User: The target is a peptidoglycan-binding domain-containing protein from Streptomyces.

Target sequence: MPTAPTADSVGSAQPGESQTVTGPVLRRGDKGPEVAELQQRLRQLSFYTHDITGNFNIQVENSVRSYQSARGISAEPGVYDAATRRSLESETSETSEPD

Starting antibody Fv, numbered sequentially along each chain: VH: EVQLVESGGGLVQPGGSLRLSCAASGFTFSDYYMNWVRQAPGKGLEWVGEIDLTSFGGTTHYAESVKGRFTISRDDSKNSLYLQMNSLKTEDTAVYYCARLDYYESGGIYYYNGMDPWGQGTTVTVSS VL: DIVMTQTPLSLSVTPGQPASISCKSSQSLPEDDGAYYLNWVLQKPGQSPQRLIYEASKRASGVPDRFSGSGSGTDFTLKISRVEAEDVGVYYCMQNESTITFGQGTKLEIK

Folding the sequences together gives this model.
């Protein structure tokens, strides 16, 4: 279940190992910049079409579920877990608007 | 006419169980999120929980006050919504309403615009 | 959860006079394509709740134009331009931005 990255895979980080998961599990009712980031990444792929609100509402839950289904991700439907994050971050860019 | 009719309320002792039903008619029940809302005597409205479309996996969400004790389910073939209430407490005494989360679609985008309709309610009394 | 706070909790109005009910949210409700997911619900005496206003300012079908909603962010208002006897009841604001929470209700009576 939730665990820290394992020490048994420690060694010097391989530069190409970009699938390391960083960030919280997000679900219905969550708020904040992590949800805004999720909304922006889903919008890059046209799975999310509403405004960037920072609120994990019905629309975000549906978008995550649709993304999971489209990518064949075996995860709790509508929950942005580590597997879903790994997949989404591998095909989208970080937001570029820090200001 | 779009209608929701609740049934199954009654008197039950603390620690008991009760199952409420909500019969839907006049609309395509399987297209809608459904909700339970309750109202304790002389008090305001309190959301109990929601259930997703079956085609979306039938995901449920609950108010913290009922989580782990109440279970929402639906049977689209019978146009029916259910609330299974276990480990009932005196504070669960209320009129229980089912309500449809209404929506409209514009440009392929769904907007959820409050609850309409509401049922007439069914009364649950939890008392020794 | 987002807490919705209504003021006043009770209101007594002479027929034909205006009424105004305030609803404050504990967190800002963001705009989505021009909409705020803030609703007003009316429960008339002895009746089930009924939808009155959705998206902060849009009247539900059949609601008279003397009812209007407005607001943004944390502050929302329901106004009745001329109160009529049939407007008696309890008014609730409700947010459906994330989960669903209701205000405490405002009881409107005719004086």
């Amino acid at each position: 279940m939730p665990t820290a990255p394992t020490a048994d895979s420690v060694g010097s980080a391989q530069p190409g190992e970009s699938q390391t998961v960083t960030g919280p599990v997000l679900r219905r009712g969550d708020k904040g910049p992590e949800v805004a980031e999720l909304q922006q990444r889903l919008r890059q792929l046209s799975f999310y079409t509403h405004d960037i609100t920072g609120n994990f509402n019905i629309q975000v839950e549906n978008s995550v579920r649709s993304y999971q289904s489209a990518r064949g991700i075996s995860a709790e439907p509508g929950v942005y877990d580590a597997a879903t994050r790994r997949s989404l971050e591998s095909e989208t860019s970080e937001t570029s608007e820090p200001d | 006419e779009v209608q929701l009719v609740e049934s199954g309320g009654g008197l039950v002792q603390p620690g008991g169980s009760l199952r409420l039903s909500c019969a839907a008619s006049g609309f395509t029940f399987s297209d809608y999120y459904m909700n339970w809302v309750r109202q304790a005597p002389g008090k305001g409205l309190e959301w109990v929980g929601e259930i997703d479309l079956t085609s979306f996996g039938g995901t449920t969400h609950y108010a913290e006050s009922v989580k782990g004790r109440f279970t929402i389910s639906r049977d689209d073939s019978k146009n029916s919504l259910y609330l299974q209430m276990n480990s009932l407490k005196t504070e669960d005494t209320a009129v229980y309403y089912c309500a449809r989360l209404d929506y409209y679609e514009s440009g392929g985008i769904y907007y959820y615009n409050g609850m309409d309709p509401w049922g007439q309610g069914t009364t649950v009394t939890v008392s020794s | 959860d987002i807490v919705m706070t209504q003021t006043p909790l009770s209101l007594s109005v002479t027929p034909g006079q205006p009424a105004s009910i305030s609803c404050k949210s504990s967190q800002s409700l963001p705009e989505d394509d021009g909409a705020y997911y803030l609703n007003w619900v009316l429960q008339k005496p002895g009746q089930s709740p009924q939808r009155l206003i959705y998206e902060a300012s849009k009247r539900a079908s059949g609601v008279p134009d003397r009812f209007s909603g407005s607001g943004s962010g944390t502050d929302f208002t329901l106004k009745i331009s001329r109160v009529e006897a049939e407007d008696v009841g309890v008014y609730y604001c409700m947010q459906n931005e994330s989960t669903i929470t209701f205000g405490q209700g405002t009881k409107l009576e005719i004086k």

All structures and binding effects here are computed and would need experiments to confirm them.

What does heavy Y111T do in the first round?

Advisor: Heavy Y111, in CDR-H3, rests against target H50. With threonine, predicted binding is essentially unchanged, and the parent sequence keeps tyrosine. Threonine only grazes target H50 and Q59, while light Q27 gains a hydrogen bond to target K31. The ring appears dispensable here.

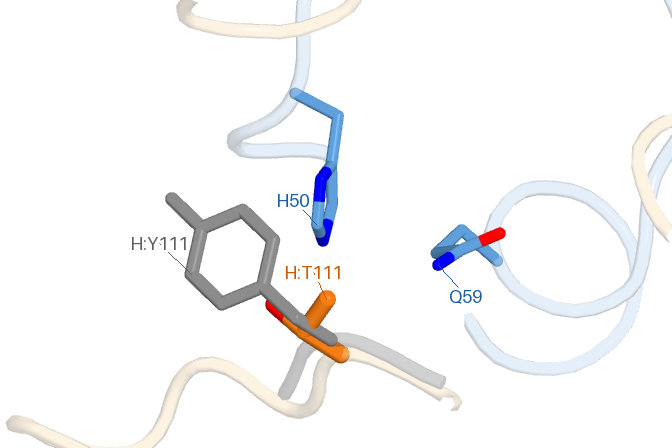
Heavy Y111T beside target H50 and Q59, with the old side chain gray, the new one orange and target residues blue. Here and below, any dashes link polar atoms that lie close in one sampled model; the text follows the consensus of the predictions, so the two can differ.

User: What about heavy D52F?

Advisor: Heavy D52, in CDR-H2, forms a salt bridge with target R65 but also lies near the negative charge of target E61. Phenylalanine is predicted to be strongly deleterious. The variant has no reliable docked position, so crowding of this polar patch by the ring is only a possible explanation.

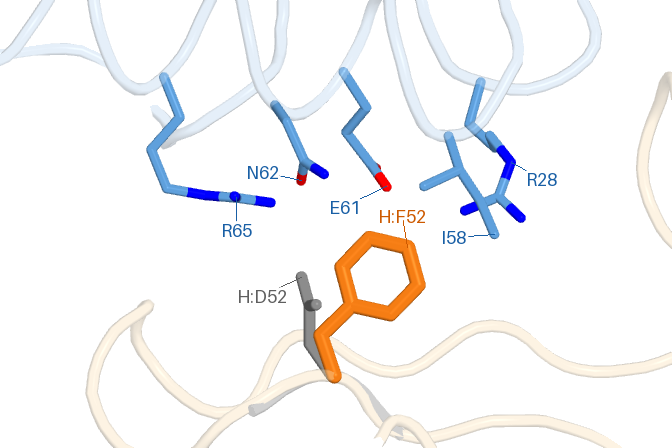
Heavy D52F overlaid on the parent pose, with target R28, E61, N62 and R65.

User: How does heavy I109K fare?

Advisor: Heavy I109, in CDR-H3, lies against target T49 and H50. Predicted binding is improved, and the mutation enters the parent sequence. Lysine keeps both contacts and adds a hydrogen bond to the target T49 backbone, suggesting that its carbon chain preserves packing while its amine reaches a carbonyl. Heavy D31 and F56 also pick up contacts with the target's N-terminus.

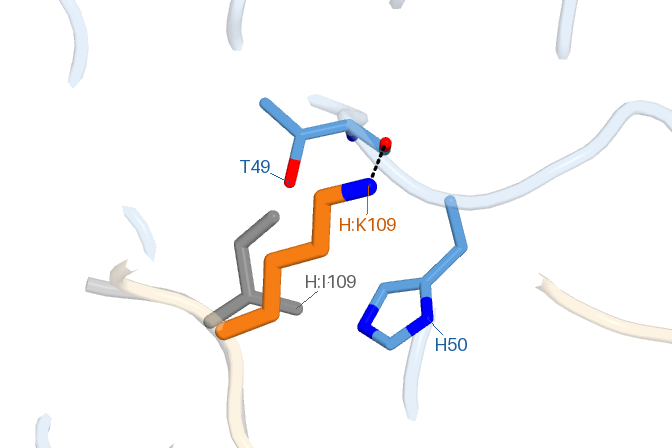
Heavy I109K with target T49 and H50.

User: And heavy Y33G + light E97N?

Advisor: Heavy Y33, in CDR-H1, touches target I58 and hydrogen-bonds to target N62. Light E97, in CDR-L3, touches target N55 and hydrogen-bonds to target N57. The pair ranks lower than the parent sequence. Glycine makes no lasting contact, and asparagine merely brushes target N55, F56 and N57. Both positions lose packing and a hydrogen bond, so either could be responsible.

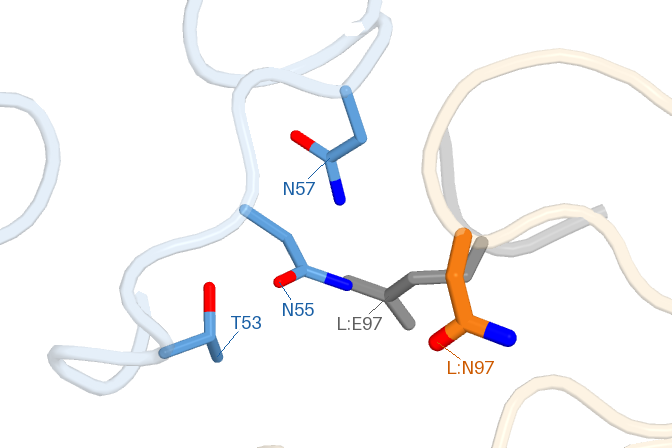
Light E97N with target T53, N55 and N57.

User: What happens with heavy Y110W?

Advisor: Heavy Y110, in CDR-H3, contacts target M1 and P2 and hydrogen-bonds to the M1 backbone, while its own backbone bonds to target Q59. The mutation is computed to be unfavorable. Tryptophan makes backbone bonds to target H50 and Q59 but loses the N-terminal contacts, perhaps because it is bulkier and lacks the hydroxyl.

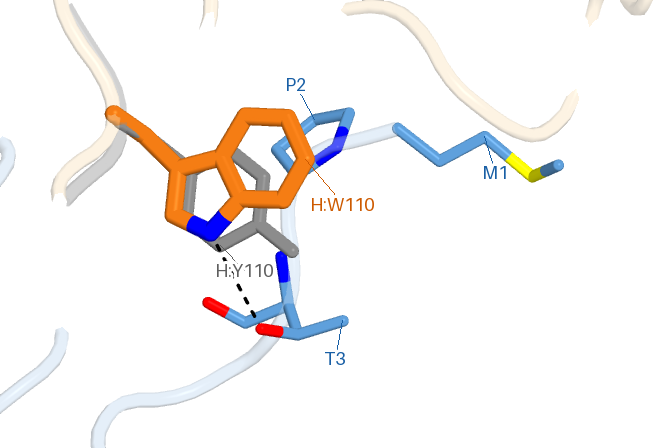
Heavy Y110W with target M1, P2 and T3.

User: How does heavy Y111D compare?

Advisor: Heavy Y111 still leans on target H50, and aspartate underperforms it in silico. The new side chain hardly reaches target H50 and Q59, and heavy K109 loses its hold on target T49. Since threonine is tolerated, the likely problem is the negative charge, which might divert that lysine or repel target D51.

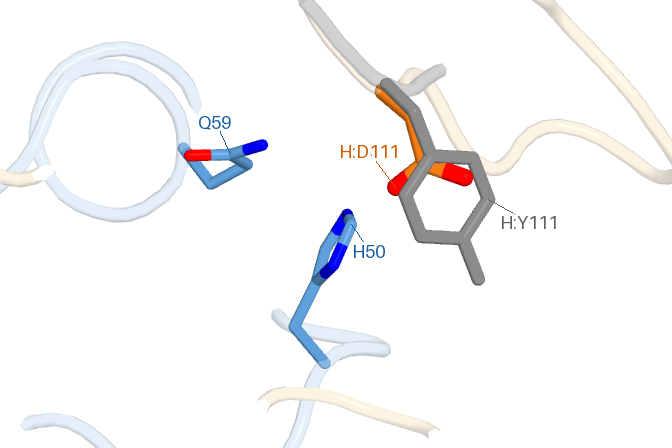
Heavy Y111D with target H50 and Q59.

User: What comes of heavy M115F + light T99F?

Advisor: Heavy M115, in CDR-H3, has no stable target contact, and light T99, in CDR-L3, just skims target G29. The pair ranks higher, and both mutations join the parent sequence. Light F99 packs against target R28 and G29, though light S98 loses its backbone bond to that arginine. A flat ring plausibly suits the surface that arginine and glycine offer. Heavy F115 makes no steady contact but could act indirectly, so the credit cannot be divided.

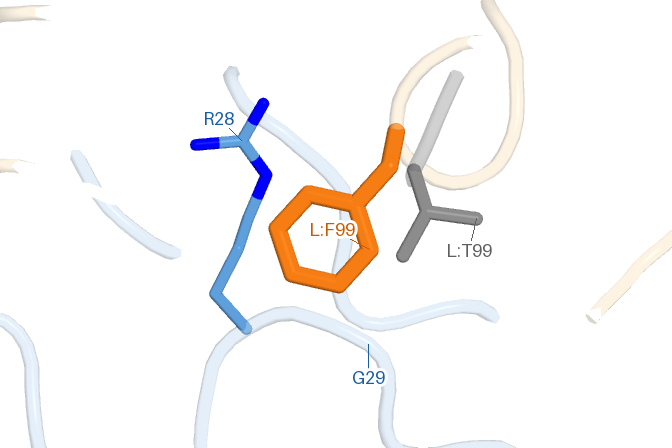
Light T99F with target R28 and G29.

User: What about heavy F56L + light F99W?

Advisor: Heavy F56, in CDR-H2, covers target N62 and R65, while light F99 covers target R28 and G29. Predicted binding is greatly reduced. Leucine contacts target A4 and R65 but leaves N62, and tryptophan bonds to the target R28 backbone but leaves G29. Framework residue heavy H61 also loses target R28 and E61, suggesting a wider rearrangement that new hydrogen bonds do not offset.

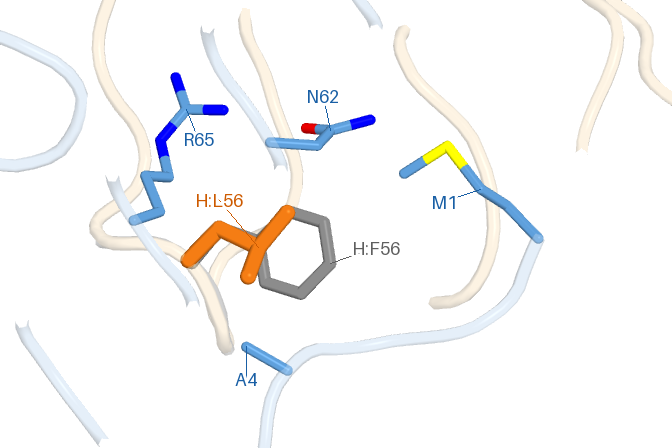
Heavy F56L with target A4, N62 and R65, the parent binder overlaid on the variant's pose.

User: And heavy Y112W + light F99Y?

Advisor: Heavy Y112, in CDR-H3, sits against target I58, and light F99 against target R28 and G29. This combination is predicted to be deleterious. Tryptophan adds target P2 and Q59, but tyrosine retains only target R28, and heavy Y110 loses its backbone bond to target Q59. Either larger side chain may be displacing its neighbors.

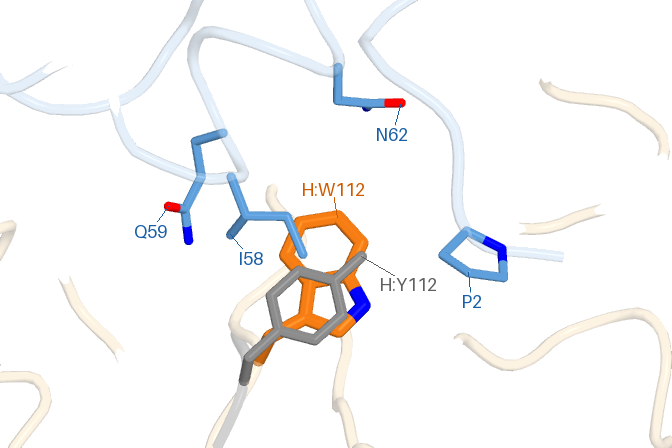
Heavy Y112W with target P2, I58, Q59 and N62.

User: How does a round with heavy F56L + light F99L turn out?

Advisor: The heavy ring touches target N62 and R65, and the light ring target R28 and G29. The double leucine variant ranks lower. Each leucine keeps its arginine contact, but packing against target N62 and G29 disappears. Branched side chains probably cover these surfaces less well, though this round cannot separate the two.

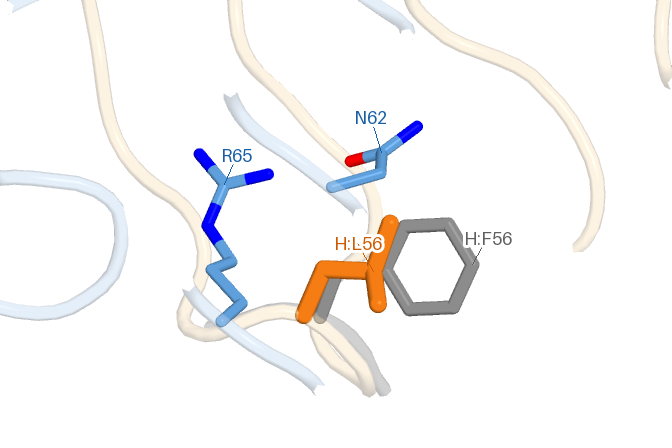
Heavy F56L with target N62 and R65.

User: What does heavy K109I + light F99Y do?

Advisor: Heavy K109 contacts target T49 and H50 and bonds to the T49 backbone, while light F99 lies over target R28 and G29. The pair is computed to be strongly unfavorable. Isoleucine keeps the packing but loses the bond, consistent with the earlier preference for lysine. Tyrosine keeps both contacts and bonds to the target R28 backbone, so its share is unclear. Heavy H61 also stops packing against target E61.

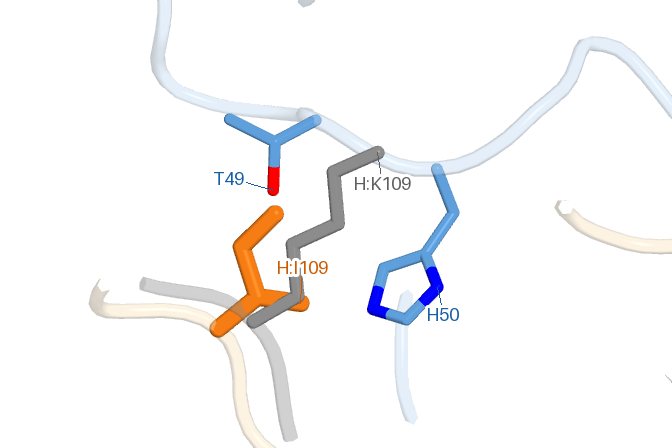
Heavy K109I with target T49 and H50.

User: What is the prediction for heavy D52W?

Advisor: Heavy D52 pairs with target R65, close to target E61. Tryptophan underperforms by a wide margin in silico, and no dependable pose emerges. Together with the phenylalanine result, this suggests too little room for an aromatic side chain.

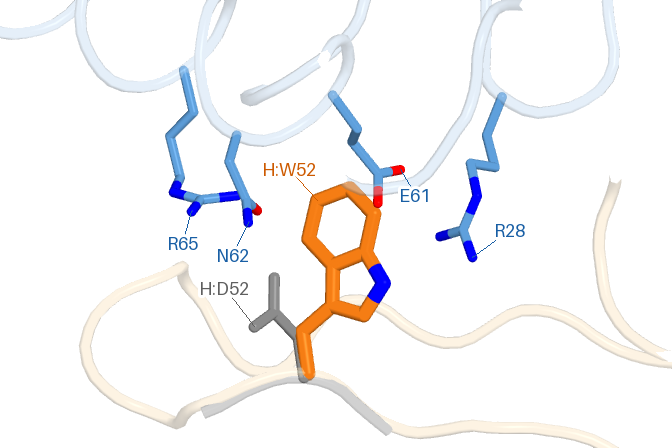
Heavy D52W overlaid on the parent pose, with target R28, E61, N62 and R65.

User: And light F99L alone?

Advisor: Light F99 spans target R28 and G29. Predicted binding is reduced with leucine, which touches only target R28, even though light Q27 gains packing against target K31. This single mutation supports a contribution from the ring itself, probably through its broader coverage.

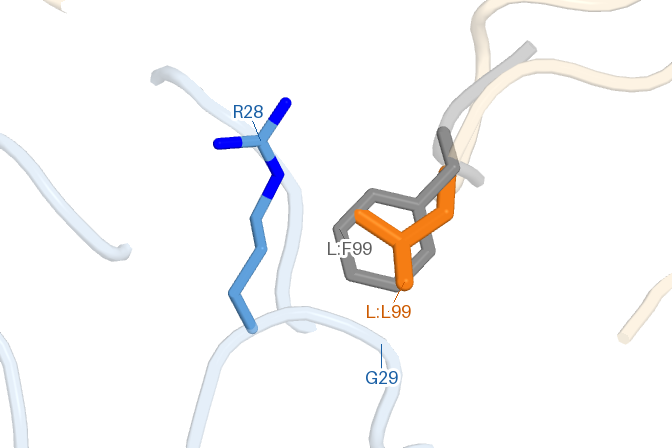
Light F99L with target R28 and G29.

User: What happens with heavy D52S?

Advisor: Heavy D52 is attracted to target R65 and repelled by target E61. Serine outperforms it in silico and is carried into the parent sequence, although it makes no steady target contact. Relief of the repulsion may outweigh the lost salt bridge. The aromatic replacements remove the charge too, so small size presumably matters as well.

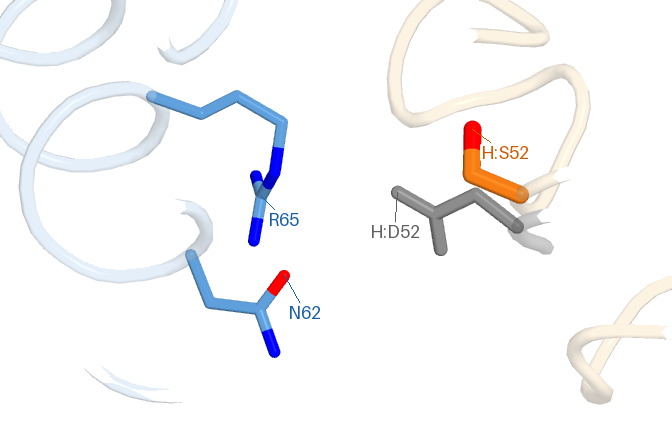
Heavy D52S with target N62 and R65.

User: How does light F99L fare in this parent sequence?

Advisor: Light F99 still contacts target R28 and G29, and leucine again ranks lower. It loses target G29, while light Q27 trades its hydrogen bond to target K31 for packing. The preference for the ring seems to hold with either aspartate or serine at heavy position 52.

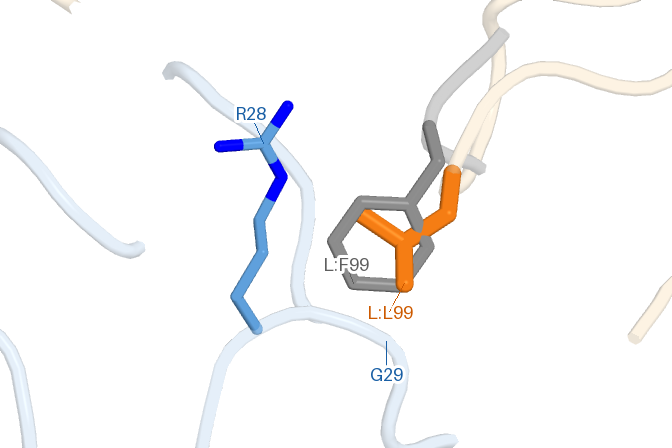
Light F99L beside target R28 and G29.

User: What about heavy Y33W + heavy Y112R?

Advisor: Both tyrosines now press against target I58 and hydrogen-bond to target N62. Replacing them is predicted to be strongly deleterious. With no trustworthy pose, the new contacts are unknown. Added bulk, a charge beside the hydrophobic target I58, or both could disrupt this shared patch.

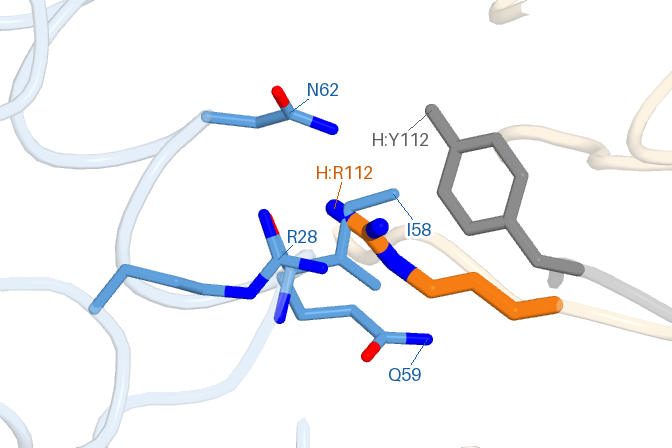
Heavy Y112R overlaid on the parent pose, with target R28, I58, Q59 and N62.

User: And heavy Y33M?

Advisor: Heavy Y33 engages both target I58 and N62. Methionine is computed to be unfavorable. It preserves packing against target I58 but loses the hydrogen bond to N62. Heavy F56 gains a backbone bond to target R65 and heavy Y112 reaches target Q59, apparently too little to replace tyrosine's ring and hydroxyl.

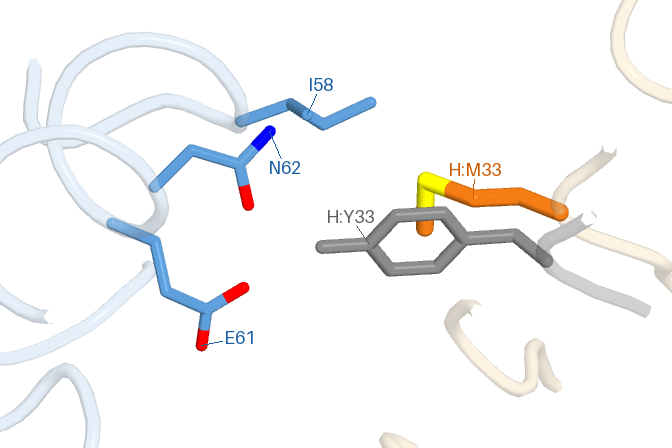
Heavy Y33M with target I58, E61 and N62.

User: Which design ranks highest overall?

Advisor: The one carrying heavy D52S + heavy I109K + heavy M115F + light T99F. Its predicted binding is greatly improved over the start, and its interface is modelled with confidence.

Its sequence: VH: EVQLVESGGGLVQPGGSLRLSCAASGFTFSDYYMNWVRQAPGKGLEWVGEISLTSFGGTTHYAESVKGRFTISRDDSKNSLYLQMNSLKTEDTAVYYCARLDYYESGGKYYYNGFDPWGQGTTVTVSS VL: DIVMTQTPLSLSVTPGQPASISCKSSQSLPEDDGAYYLNWVLQKPGQSPQRLIYEASKRASGVPDRFSGSGSGTDFTLKISRVEAEDVGVYYCMQNESFITFGQGTKLEIK

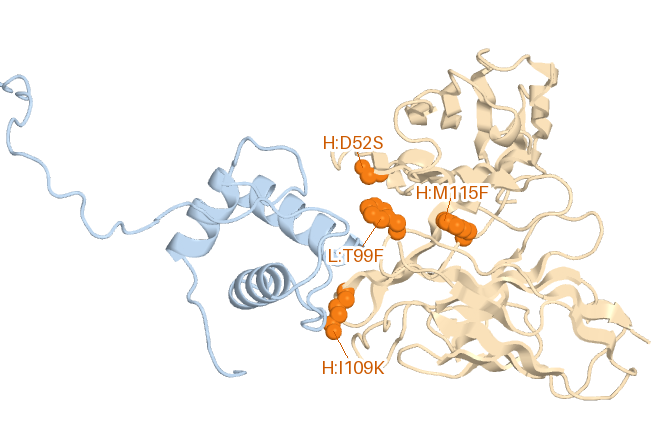
The final complex, with the target pale blue, the binder pale orange and side chains that differ from the start as orange spheres.

User: What does this target want from a binder?

Advisor: The predictions favor tyrosines at heavy 33 and 112, combining packing and hydrogen bonding on the target helix at I58 and N62. They also favor phenylalanine at heavy 56, over target N62 and R65, although heavy 56 and 112 are varied only alongside other mutations. On the target's loops, they favor phenylalanine at light 99 across R28 and G29, and lysine at heavy 109 reaching the T49 backbone. Heavy 52 does best with small, neutral serine, while heavy 111 accepts tyrosine or threonine.

Polar contacts complete the modelled interface, including heavy E50 with target R28, heavy H61 with target E61, light D32 with target H50, and light E97 with target N55 and N57, though none is tested alone.

The predictions argue against aromatic bulk at heavy 52, negative charge at heavy 111, tryptophan in place of heavy Y110, leucine at light 99, and giving up the tyrosine at heavy 33.